# Shaping a minibinder against a SagB family peptide dehydrogenase

The target is an Actinomycetes SagB family peptide dehydrogenase, possibly a single domain of it: GPGPRRSAPARPRRPRPDRARRSIRAHDDAHPITLDRLAEFLYRVQATRPAGQHDGIEVGHRPYPGGGGLYELEIYPLVLSCAGLSPGLYHYDGTAHQLRLLAPAGPLTERMAGYARAAAAMAGPPQVLLVITARVGRLMWKYEGIGYPMILKHSGVLTELMYLVATAMGLAPCALGSGDSAAFAELSGVDPLAEPAVADFALGSAPPREPR

The starting minibinder has 93 residues: GESDVEFFRKILENAVENADEDNDLLYLALRLLLAQILRQLDKDERKELAEIIKEAIEKAEKRKNPNPRLIDSLKMMLDMIAEYTEKEEKKKQ

Predicted complex (target, then binder):
């Protein structure tokens, strides 16, 4: 979008950066995100380490469990339009760097797409909807009583990471305020008591920039 | 094609340009991304990355309204690179 406008005297305060300004709520459906681009995005935002490896790097004031990762979080891409990948709900295995199909496209994926379109205020459904879950038992086992605040903090950190990565890759990022958790649980078969959905994130190819 | 160092440069430039408000989750995300990228870099690439971060600090300090929490986060990232490099050099011995 355009930069700040020049204004008459008593000019309003310059708008502050926020999620609305970082989000791109239109996708280039003529050139949908490719599998290679989706895979690169997922690789760069993954919160897990290879099995049996621990790098020991501290982040912030204290190391995260598992050596600085967001290891209780899982990512489930709902793929609606992606060149090279059939539509459906997938689970991203960050250790193996693989997408595993959980369910093909159908009425529940269409319901999730409609919800995401409305939640993101988009003209059409997103090309990909990333559903983020938290394995509460993994965190609660180690941190009794503080698991839920850590889950909220970790989901927020992953959301910020998704914005950083998508923006640097020239993709269209948009965090959503809510998701269709019931449709996700039914479609995925994931137990919402053990692994609740905690965040949704729309992702797609960015439209061409406006001419100047 | 794009190197991890140049990828991270773009991330830092965006963070500094939009640093008018505190965002603790963003600062943690930056450090987490750095930790992930460091695993893939050699010593020369880590030195280059440190210079990029020093440049980001200088830019952040020169803004009309410098954000001290962002600047502190960037300085912590320099410490992370130094600590990681020290650990990697000990493994070679």
């Amino acid at each position: 979008g355009p930069g700040p406008r020049r204004s008459a005297p008593a000019r309003p305060r310059r708008p502050r950066p926020d999620r609305a300004r970082r989000s791109i709520r239109a996708h280039d459906d003529a050139h949908p995100i490719t599998l290679d681009r989706l895979a690169e995005f997922l690789y760069r935002v993954q919160a897990t380490r290879p099995a049996g490896q621990h790098d020991g790097i501290e982040v912030g004031h204290r190391p995260y469990p598992g050596g600085g990762g967001l290891y209780e979080l899982e990512i489930y891409p709902l793929v609606l339009s992606c060149a090279g990948l059939s539509p459906g709900l997938y689970h991203y295995d960050g250790t193996a760097h693989q997408l595993r199909l959980l369910a093909p496209a159908g009425p529940l994926t269409e319901r999730m797409a409609g919800y995401a379109r409305a939640a993101a205020a988009m003209a059409g459904p997103p090309q990909v909807l990333l559903v983020i879950t938290a394995r509460v038992g993994r965190l609660m086992w180690k941190y009794e009583g503080i698991g839920y605040p850590m889950i909220l903090k970790h989901s927020g950190v992953l959301t910020e990471l998704m914005y950083l990565v998508a923006t640097a890759m020239g993709l269209a990022p948009c965090a959503l305020g809510s998701g269709d958790s019931a449709a996700f649980a039914e479609l995925s078969g994931v137990d919402p008591l053990a692994e609740p959905a905690v965040a949704d994130f729309a992702l797609g190819s960015a439209p061409p920039r406006e001419p100047r | 094609g794009e190197s991890d160092v140049e990828f991270f440069r773009k991330i830092l430039e965006n963070a500094v340009e939009n640093a008018d408000e505190d965002n603790d989750l963003l600062y943690l995300a930056l450090r987490l991304l750095l930790a992930q990228i460091l695993r893939q870099l050699d010593k020369d690439e880590r030195k280059e990355l440190a210079e990029i971060i020093k440049e980001a600090i200088e830019k952040a300090e020169k803004r009309k309204n410098p954000n001290p929490r962002l600047i502190d986060s960037l300085k912590m990232m320099l410490d992370m690179i130094a600590e990681y490099t020290e650990k990697e050099e000990k493994k070679k011995q």

At the site, binder helices 1 and 2 cover a largely nonpolar helical surface formed by target Val157, Leu161, Leu164, Val165 and Ala168. Binder helices 2 and 4 meet a target loop carrying Ile57 and Val59. Binder Asp4 forms a salt bridge with target Arg44, and binder Asn23 hydrogen-bonds to target Glu160.

All structures and outcomes here are computed, and none has been tested by experiment. Each mutant is compared with the template, the best design so far.

## 1. Gln36 to Pro, Leu38 to Arg

What happens when proline and arginine enter binder helix 2? The mutant ranks worse. Gln36 hydrogen-bonds to the backbone of target Tyr43, whereas Pro36 rests against target Ala47 and Thr48. Arg38 gives up leucine's packing on target Ile57, and the binder shifts. Proline may also distort the helix, but neither substitution can be blamed alone.

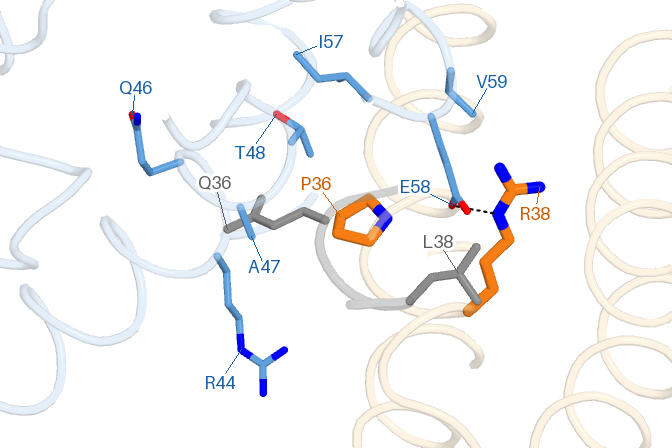
Gln36 to Pro and Leu38 to Arg near target Ala47, Thr48 and Ile57, with old side chains gray, new ones orange and target residues blue. Only one of the repeated predictions is pictured each time, with dashes for its possible hydrogen bonds; the discussion ignores those that don't recur across predictions.

## 2. Gly1 to Ser

Does serine at the binder's first position matter? The predicted effect is neutral. Neither residue keeps a contact with the target, and the template stays.

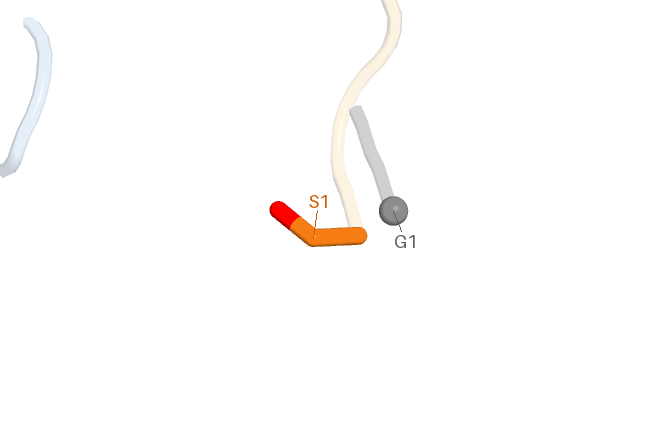
Gly1 to Ser, with no target residue near enough to draw.

## 3. Gln36 to Leu

Can leucine stand in for Gln36? The calculation disfavors it. Leu36 packs against target Ala47, but its hydrocarbon side chain cannot hydrogen-bond to the target's Tyr43 backbone. A new bond from binder Gln40 to that tyrosine apparently does not compensate.

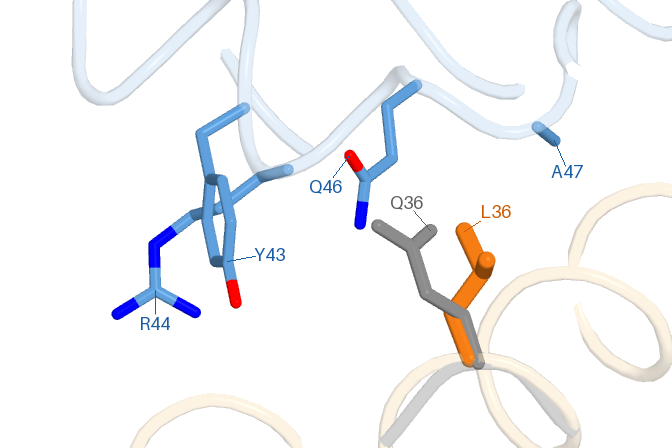
Gln36 to Leu beside target Tyr43 and Ala47.

## 4. Glu2 to Arg, Phe7 to Lys

How do positive charges near the binder's start fare? They are predicted to be severely damaging, and the binder cannot be placed reliably. Glu2 only grazes target Arg44, while Phe7 lies against target Arg44, Val165 and Ala168. Losing the ring and adding like charges near that arginine are both plausible causes.

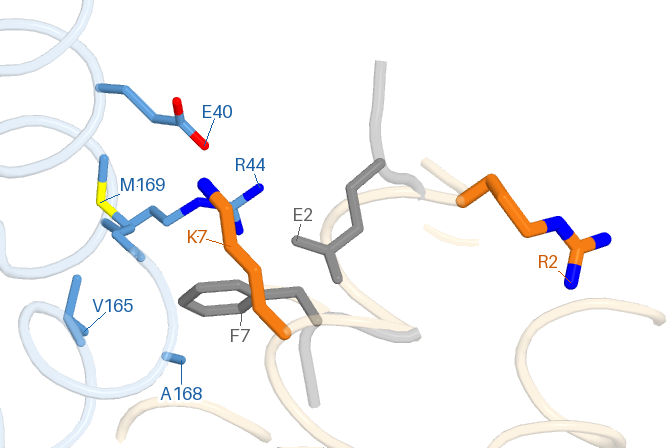
Glu2 to Arg and Phe7 to Lys, overlaid on the template's pose near target Arg44 and Ala168.

## 5. Ile11 to Leu, Gln36 to Leu

What if Leu36 comes with leucine at position 11? This mutant ranks far worse, with no dependable binding arrangement. In the template, Ile11 contacts target Leu164 and Ala168. Since Leu36 alone costs less, the altered branching at position 11 probably adds to the damage, at least in this pairing.

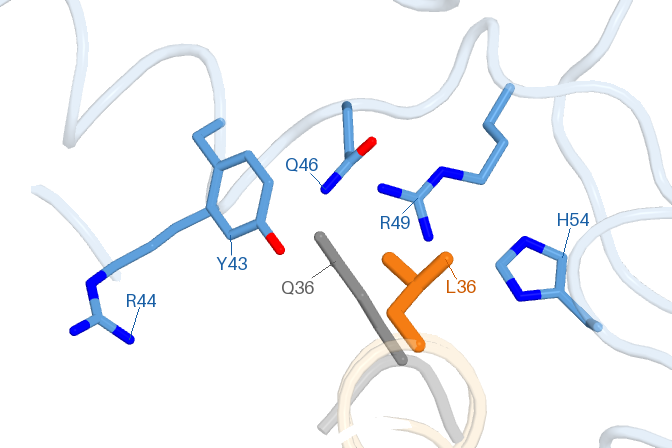
Gln36 to Leu near target Tyr43, Arg44 and Gln46.

## 6. Leu25 to Val, Leu32 to Ile

Are aliphatic residues interchangeable along helix 2? Here the predicted effect is strongly negative. Position 25 moves from target Gly156 to Val157 and Glu160, while Ile32 loses leucine's packing on target Val59 and Leu70. The binder shifts, and its Gln36 loses the backbone hydrogen bond. Both new residues branch close to the backbone, which together may disturb how the helix sits.

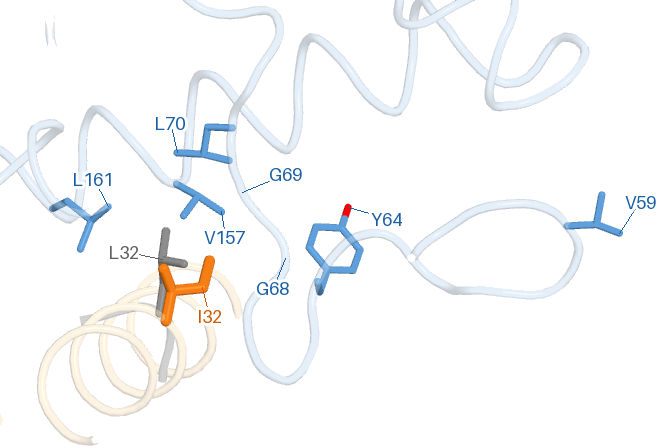
Leu32 to Ile among target Val59, Tyr64, Leu70 and Val157.

## 7. Ile11 to Val

What does trimming Ile11 to valine do? It is favored by the calculation, and Val11 enters the template. Valine keeps contact with target Leu164 but no longer reaches Ala168. Elsewhere, binder Leu33 gains packing on target Val165, and binder Met80 on target Val59. The smaller residue may let neighboring helices settle against the target.

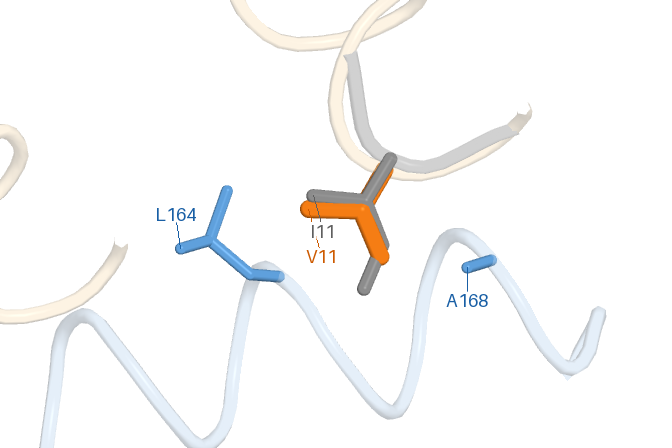
Ile11 to Val beside target Leu164 and Ala168.

## 8. Phe7 to Tyr, Tyr84 to Met

How does tyrosine at 7 combine with methionine at 84? The pair ranks worse. Tyr7 retains target Arg44 and Ala168 but loses Val165, while Met84 still meets target Ile57. A hydroxyl may suit the nonpolar patch poorly, though Met84 could also contribute.

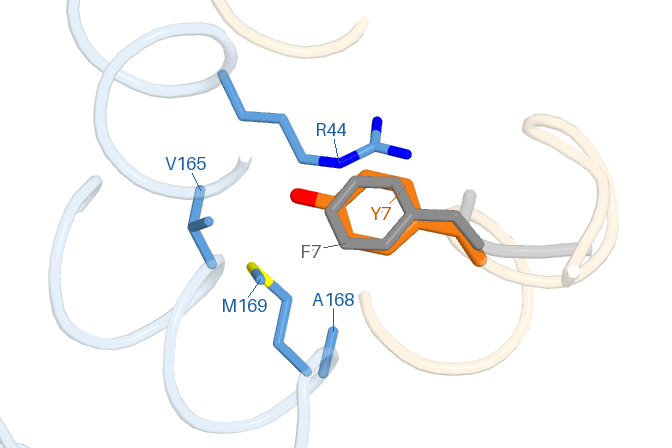
Phe7 to Tyr near target Arg44, Val165 and Ala168.

## 9. Phe7 to Met, Glu17 to Ala

What about flexible methionine at 7, with alanine at 17? The calculation strongly disfavors them. Met7 also misses target Val165, and the binder moves. Position 17 has no lasting target contact before or after, so the missing ring is the likelier cause.

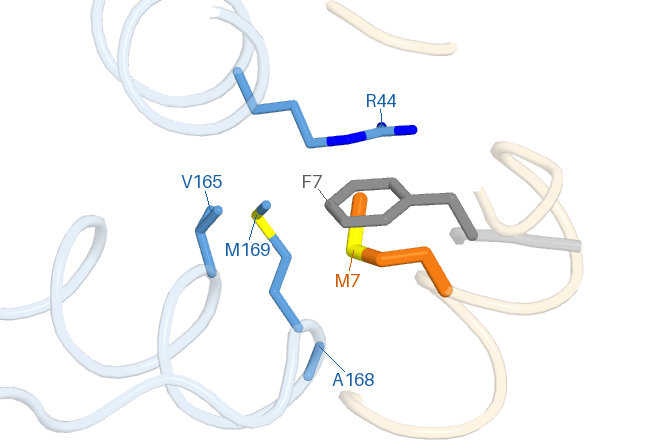
Phe7 to Met near target Arg44, Val165 and Ala168.

## 10. Leu33 to Ala, Gln36 to Arg

Can helix 2 take a small residue at 33 and a charged one at 36? The mutant ranks far worse. Leu33 covers target Leu161 and Val165, whereas alanine hardly reaches Leu161. Arg36 only brushes target Arg44, where glutamine packs in this template. Lost nonpolar contact and charge repulsion could both explain why the binder shifts.

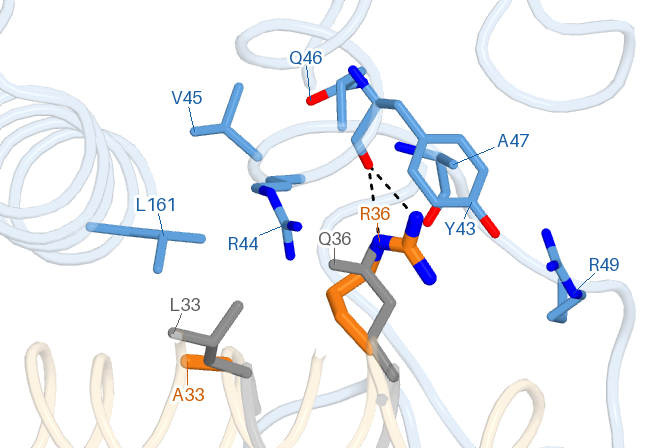
Leu33 to Ala and Gln36 to Arg near target Arg44, Gln46 and Leu161.

## 11. Phe7 to Leu, Asp20 to Ser

Does leucine serve at 7, alongside serine at 20? The combination is predicted to be very damaging. Leu7, like tyrosine and methionine, drops the contact with target Val165. Ser20 gives up only a glancing touch with target Pro17, which again points toward position 7.

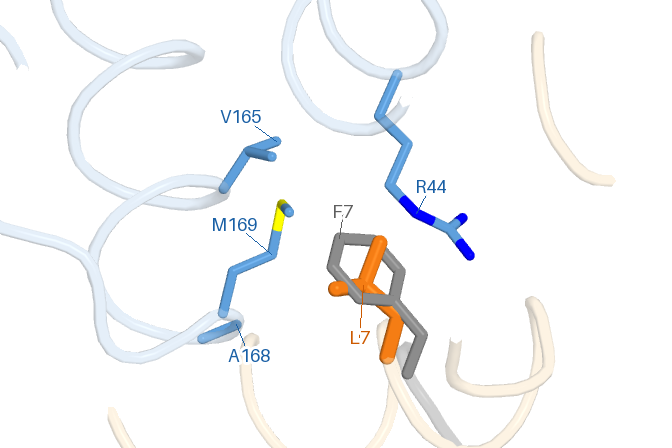
Phe7 to Leu near target Arg44, Val165 and Ala168.

## 12. Phe7 to Arg, Lys87 to Ile

What follows from arginine at 7 and isoleucine at 87? The predicted effect is strongly negative, and no trustworthy pose emerges. Lys87 has no stable target contact in this template. Arg7, like lysine earlier, would replace nonpolar packing with a positive charge beside target Arg44, a likely mismatch.

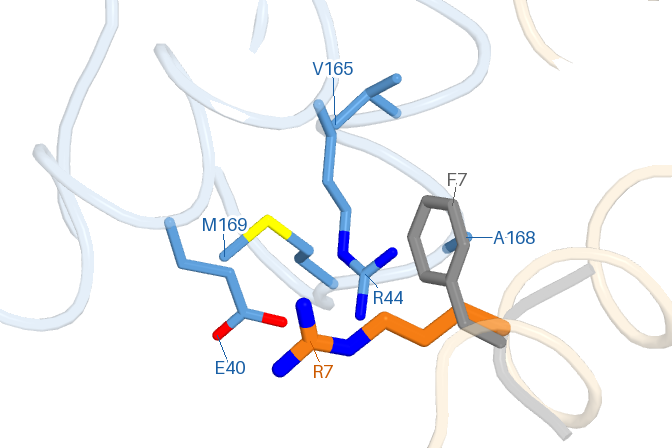
Phe7 to Arg, overlaid on the template's pose near target Arg44 and Val165.

## 13. Leu26 to Ile, Arg39 to His

How does helix 2 respond to isoleucine at 26 and histidine at 39? They are predicted to be tolerated, leaving the template unchanged. Ile26 preserves contact with target Leu164. His39 loses arginine's packing on target Asp55 but also removes a like charge near target Arg49, so the effects may cancel.

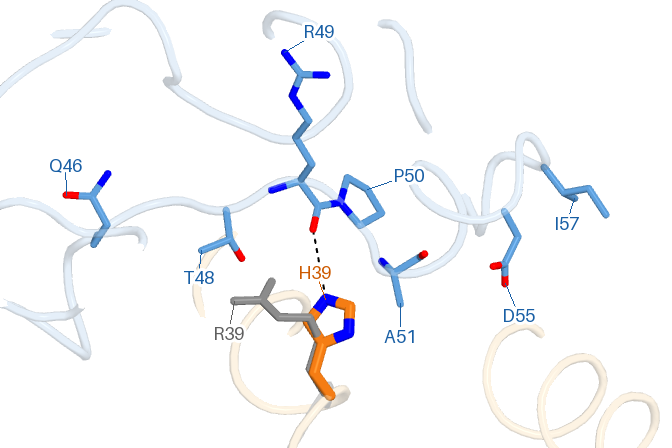
Arg39 to His near target Arg49 and Asp55.

## 14. Leu32 to Val

Does position 32 need leucine's reach? Valine ranks about the same and is not carried forward. It loses packing on target Val59 and Leu70 and only skims target Val157 and Leu161. The contacts do not explain why this costs so little.

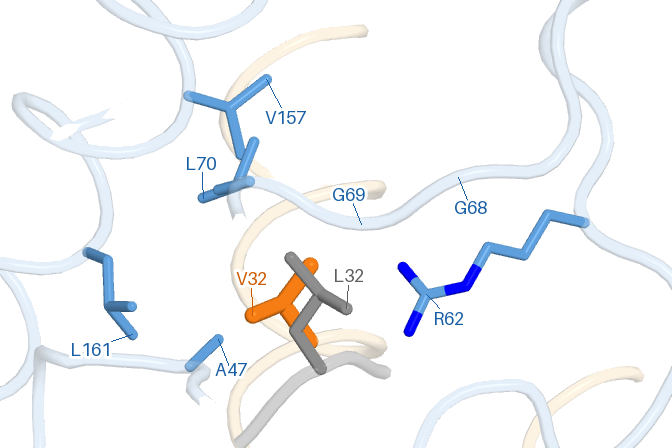
Leu32 to Val among target Leu70, Val157 and Leu161.

## 15. Leu25 to Asn, Tyr84 to Phe

What if position 25 turns polar while 84 sheds its hydroxyl? The pair is predicted to be advantageous, and both join the template. Asn25 keeps leucine's contacts with target Gly156 and Val157, adds Glu160, and hydrogen-bonds to target Lys153. Phe84 still lies against target Ile57. An amide plausibly suits this charged edge, but its contribution is not isolated.

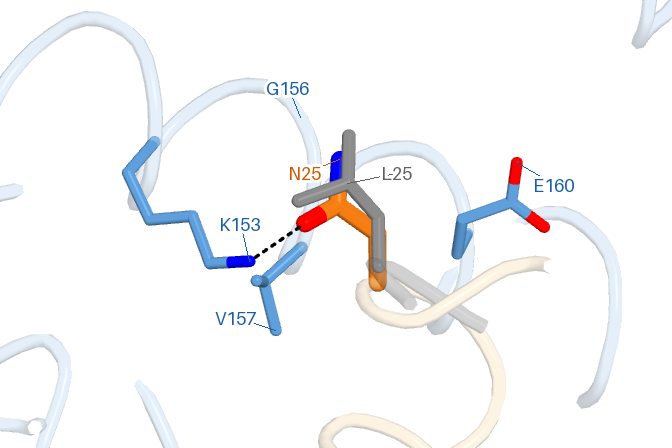
Leu25 to Asn beside target Lys153, Gly156, Val157 and Glu160.

## 16. Leu33 to Tyr, Gln36 to Tyr

Do tyrosines suit positions 33 and 36? They are strongly disfavored by the calculation. Tyr33 hydrogen-bonds to target Arg44, and Tyr36 to target Tyr43. However, position 33 loses target Val165, and binder Ala35 and Leu38 leave target Ile57. The bulky rings may pry helix 2 from the loop, outweighing their hydrogen bonds.

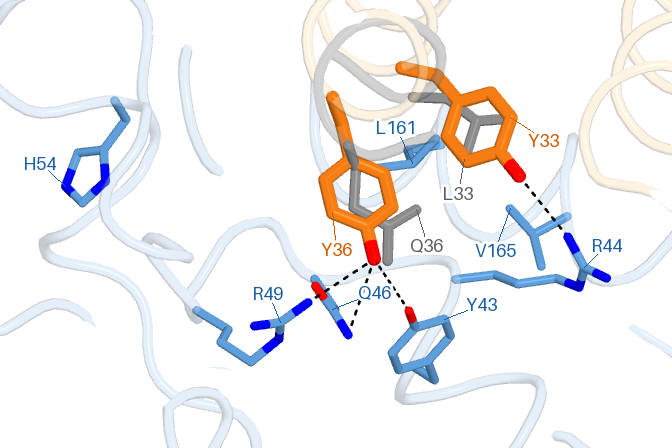
Leu33 to Tyr and Gln36 to Tyr near target Tyr43, Arg44 and Leu161.

## 17. Glu2 to Met

Does methionine at position 2 change anything? The ranking is essentially level, so Glu2 stays. Glutamate grazes target Arg44, and methionine adds only faint contact with target Ala168 and Met169, suggesting a peripheral position.

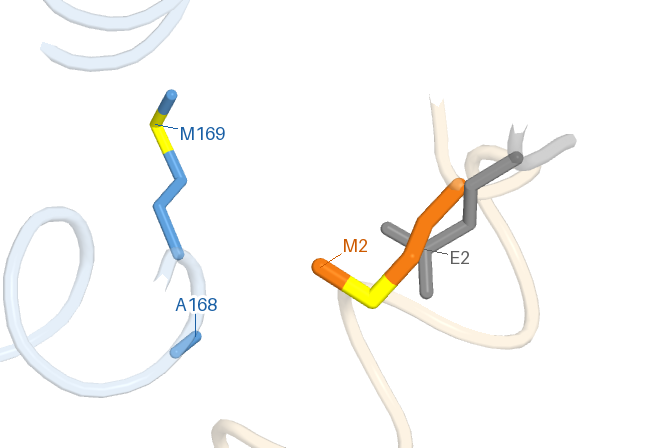
Glu2 to Met near target Ala168 and Met169.

## 18. Asn25 to Asp, Glu88 to Val

What comes of adding a negative charge at 25 and removing one at 88? The mutant ranks better and becomes the template. Asp25 stays against target Gly156 and Val157 but loses the hydrogen bond to target Lys153, and Val88 scarcely reaches target Ile57. The binder shifts: its Glu83 and Phe84 gain packing on target Val59, and Glu83 hydrogen-bonds to the backbone of target Gly60. Closer engagement of helix 4 may explain the gain, though neither substitution can take sole credit.

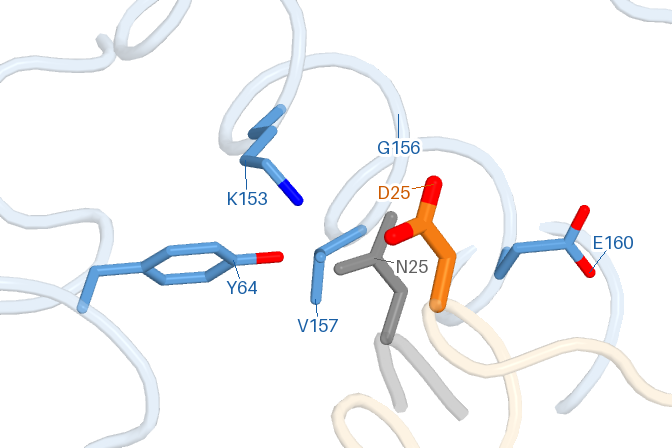
Asn25 to Asp beside target Lys153, Gly156, Val157 and Glu160.

## The resulting design

Mutant 18 is the best overall, carrying Val11, Asp25, Phe84 and Val88. It ranks far better than the start, and its interface is predicted with confidence.

Its sequence is: GESDVEFFRKVLENAVENADEDNDDLYLALRLLLAQILRQLDKDERKELAEIIKEAIEKAEKRKNPNPRLIDSLKMMLDMIAEFTEKVEKKKQ

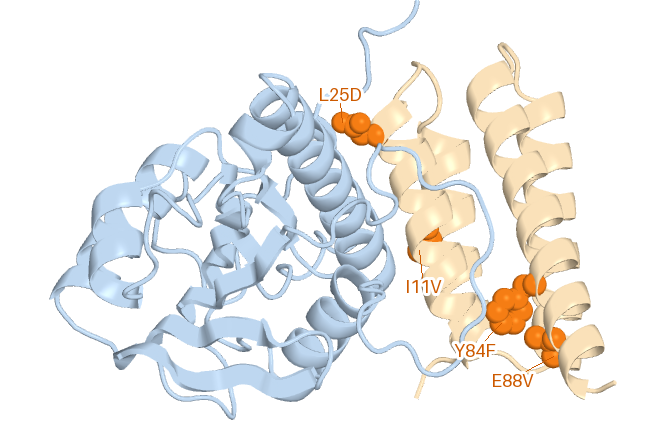
The final complex, with the target pale blue, the binder pale orange and side chains that differ from the start as orange spheres.

## What this target wants from a binder

On helix 1, the predictions favor Phe7 against target Arg44, Val165 and Ala168. Every mutant replacing it ranks lower, although each carries a second substitution. At position 11, facing target Leu164, they prefer compact valine to isoleucine.

On helix 2, they favor aliphatic residues at 26, 29, 30 and 33 over target Leu161 and Leu164, though 29 and 30 are never varied. Glutamine is preferred at 36, near target Tyr43. Small polar or acidic residues at 25 appear in favored pairs, while positions 1, 2, 32 and 39 show some latitude. Binder Asp4 and Asn23 keep their polar links to target Arg44 and Glu160, but their importance is untested.

On helix 4, the favored design holds the target's Ile57 and Val59 loop through aromatic Phe84, with Glu83, Lys87 and Lys91 hydrogen-bonding to the loop's backbone.

The predictions argue against leucine at 36 and, from paired substitutions, against positive charge at 7, leucine at 11, alanine or tyrosine at 33, proline, arginine or tyrosine at 36, and Val25 combined with Ile32. They favor designs that keep the target's helix and loop engaged together.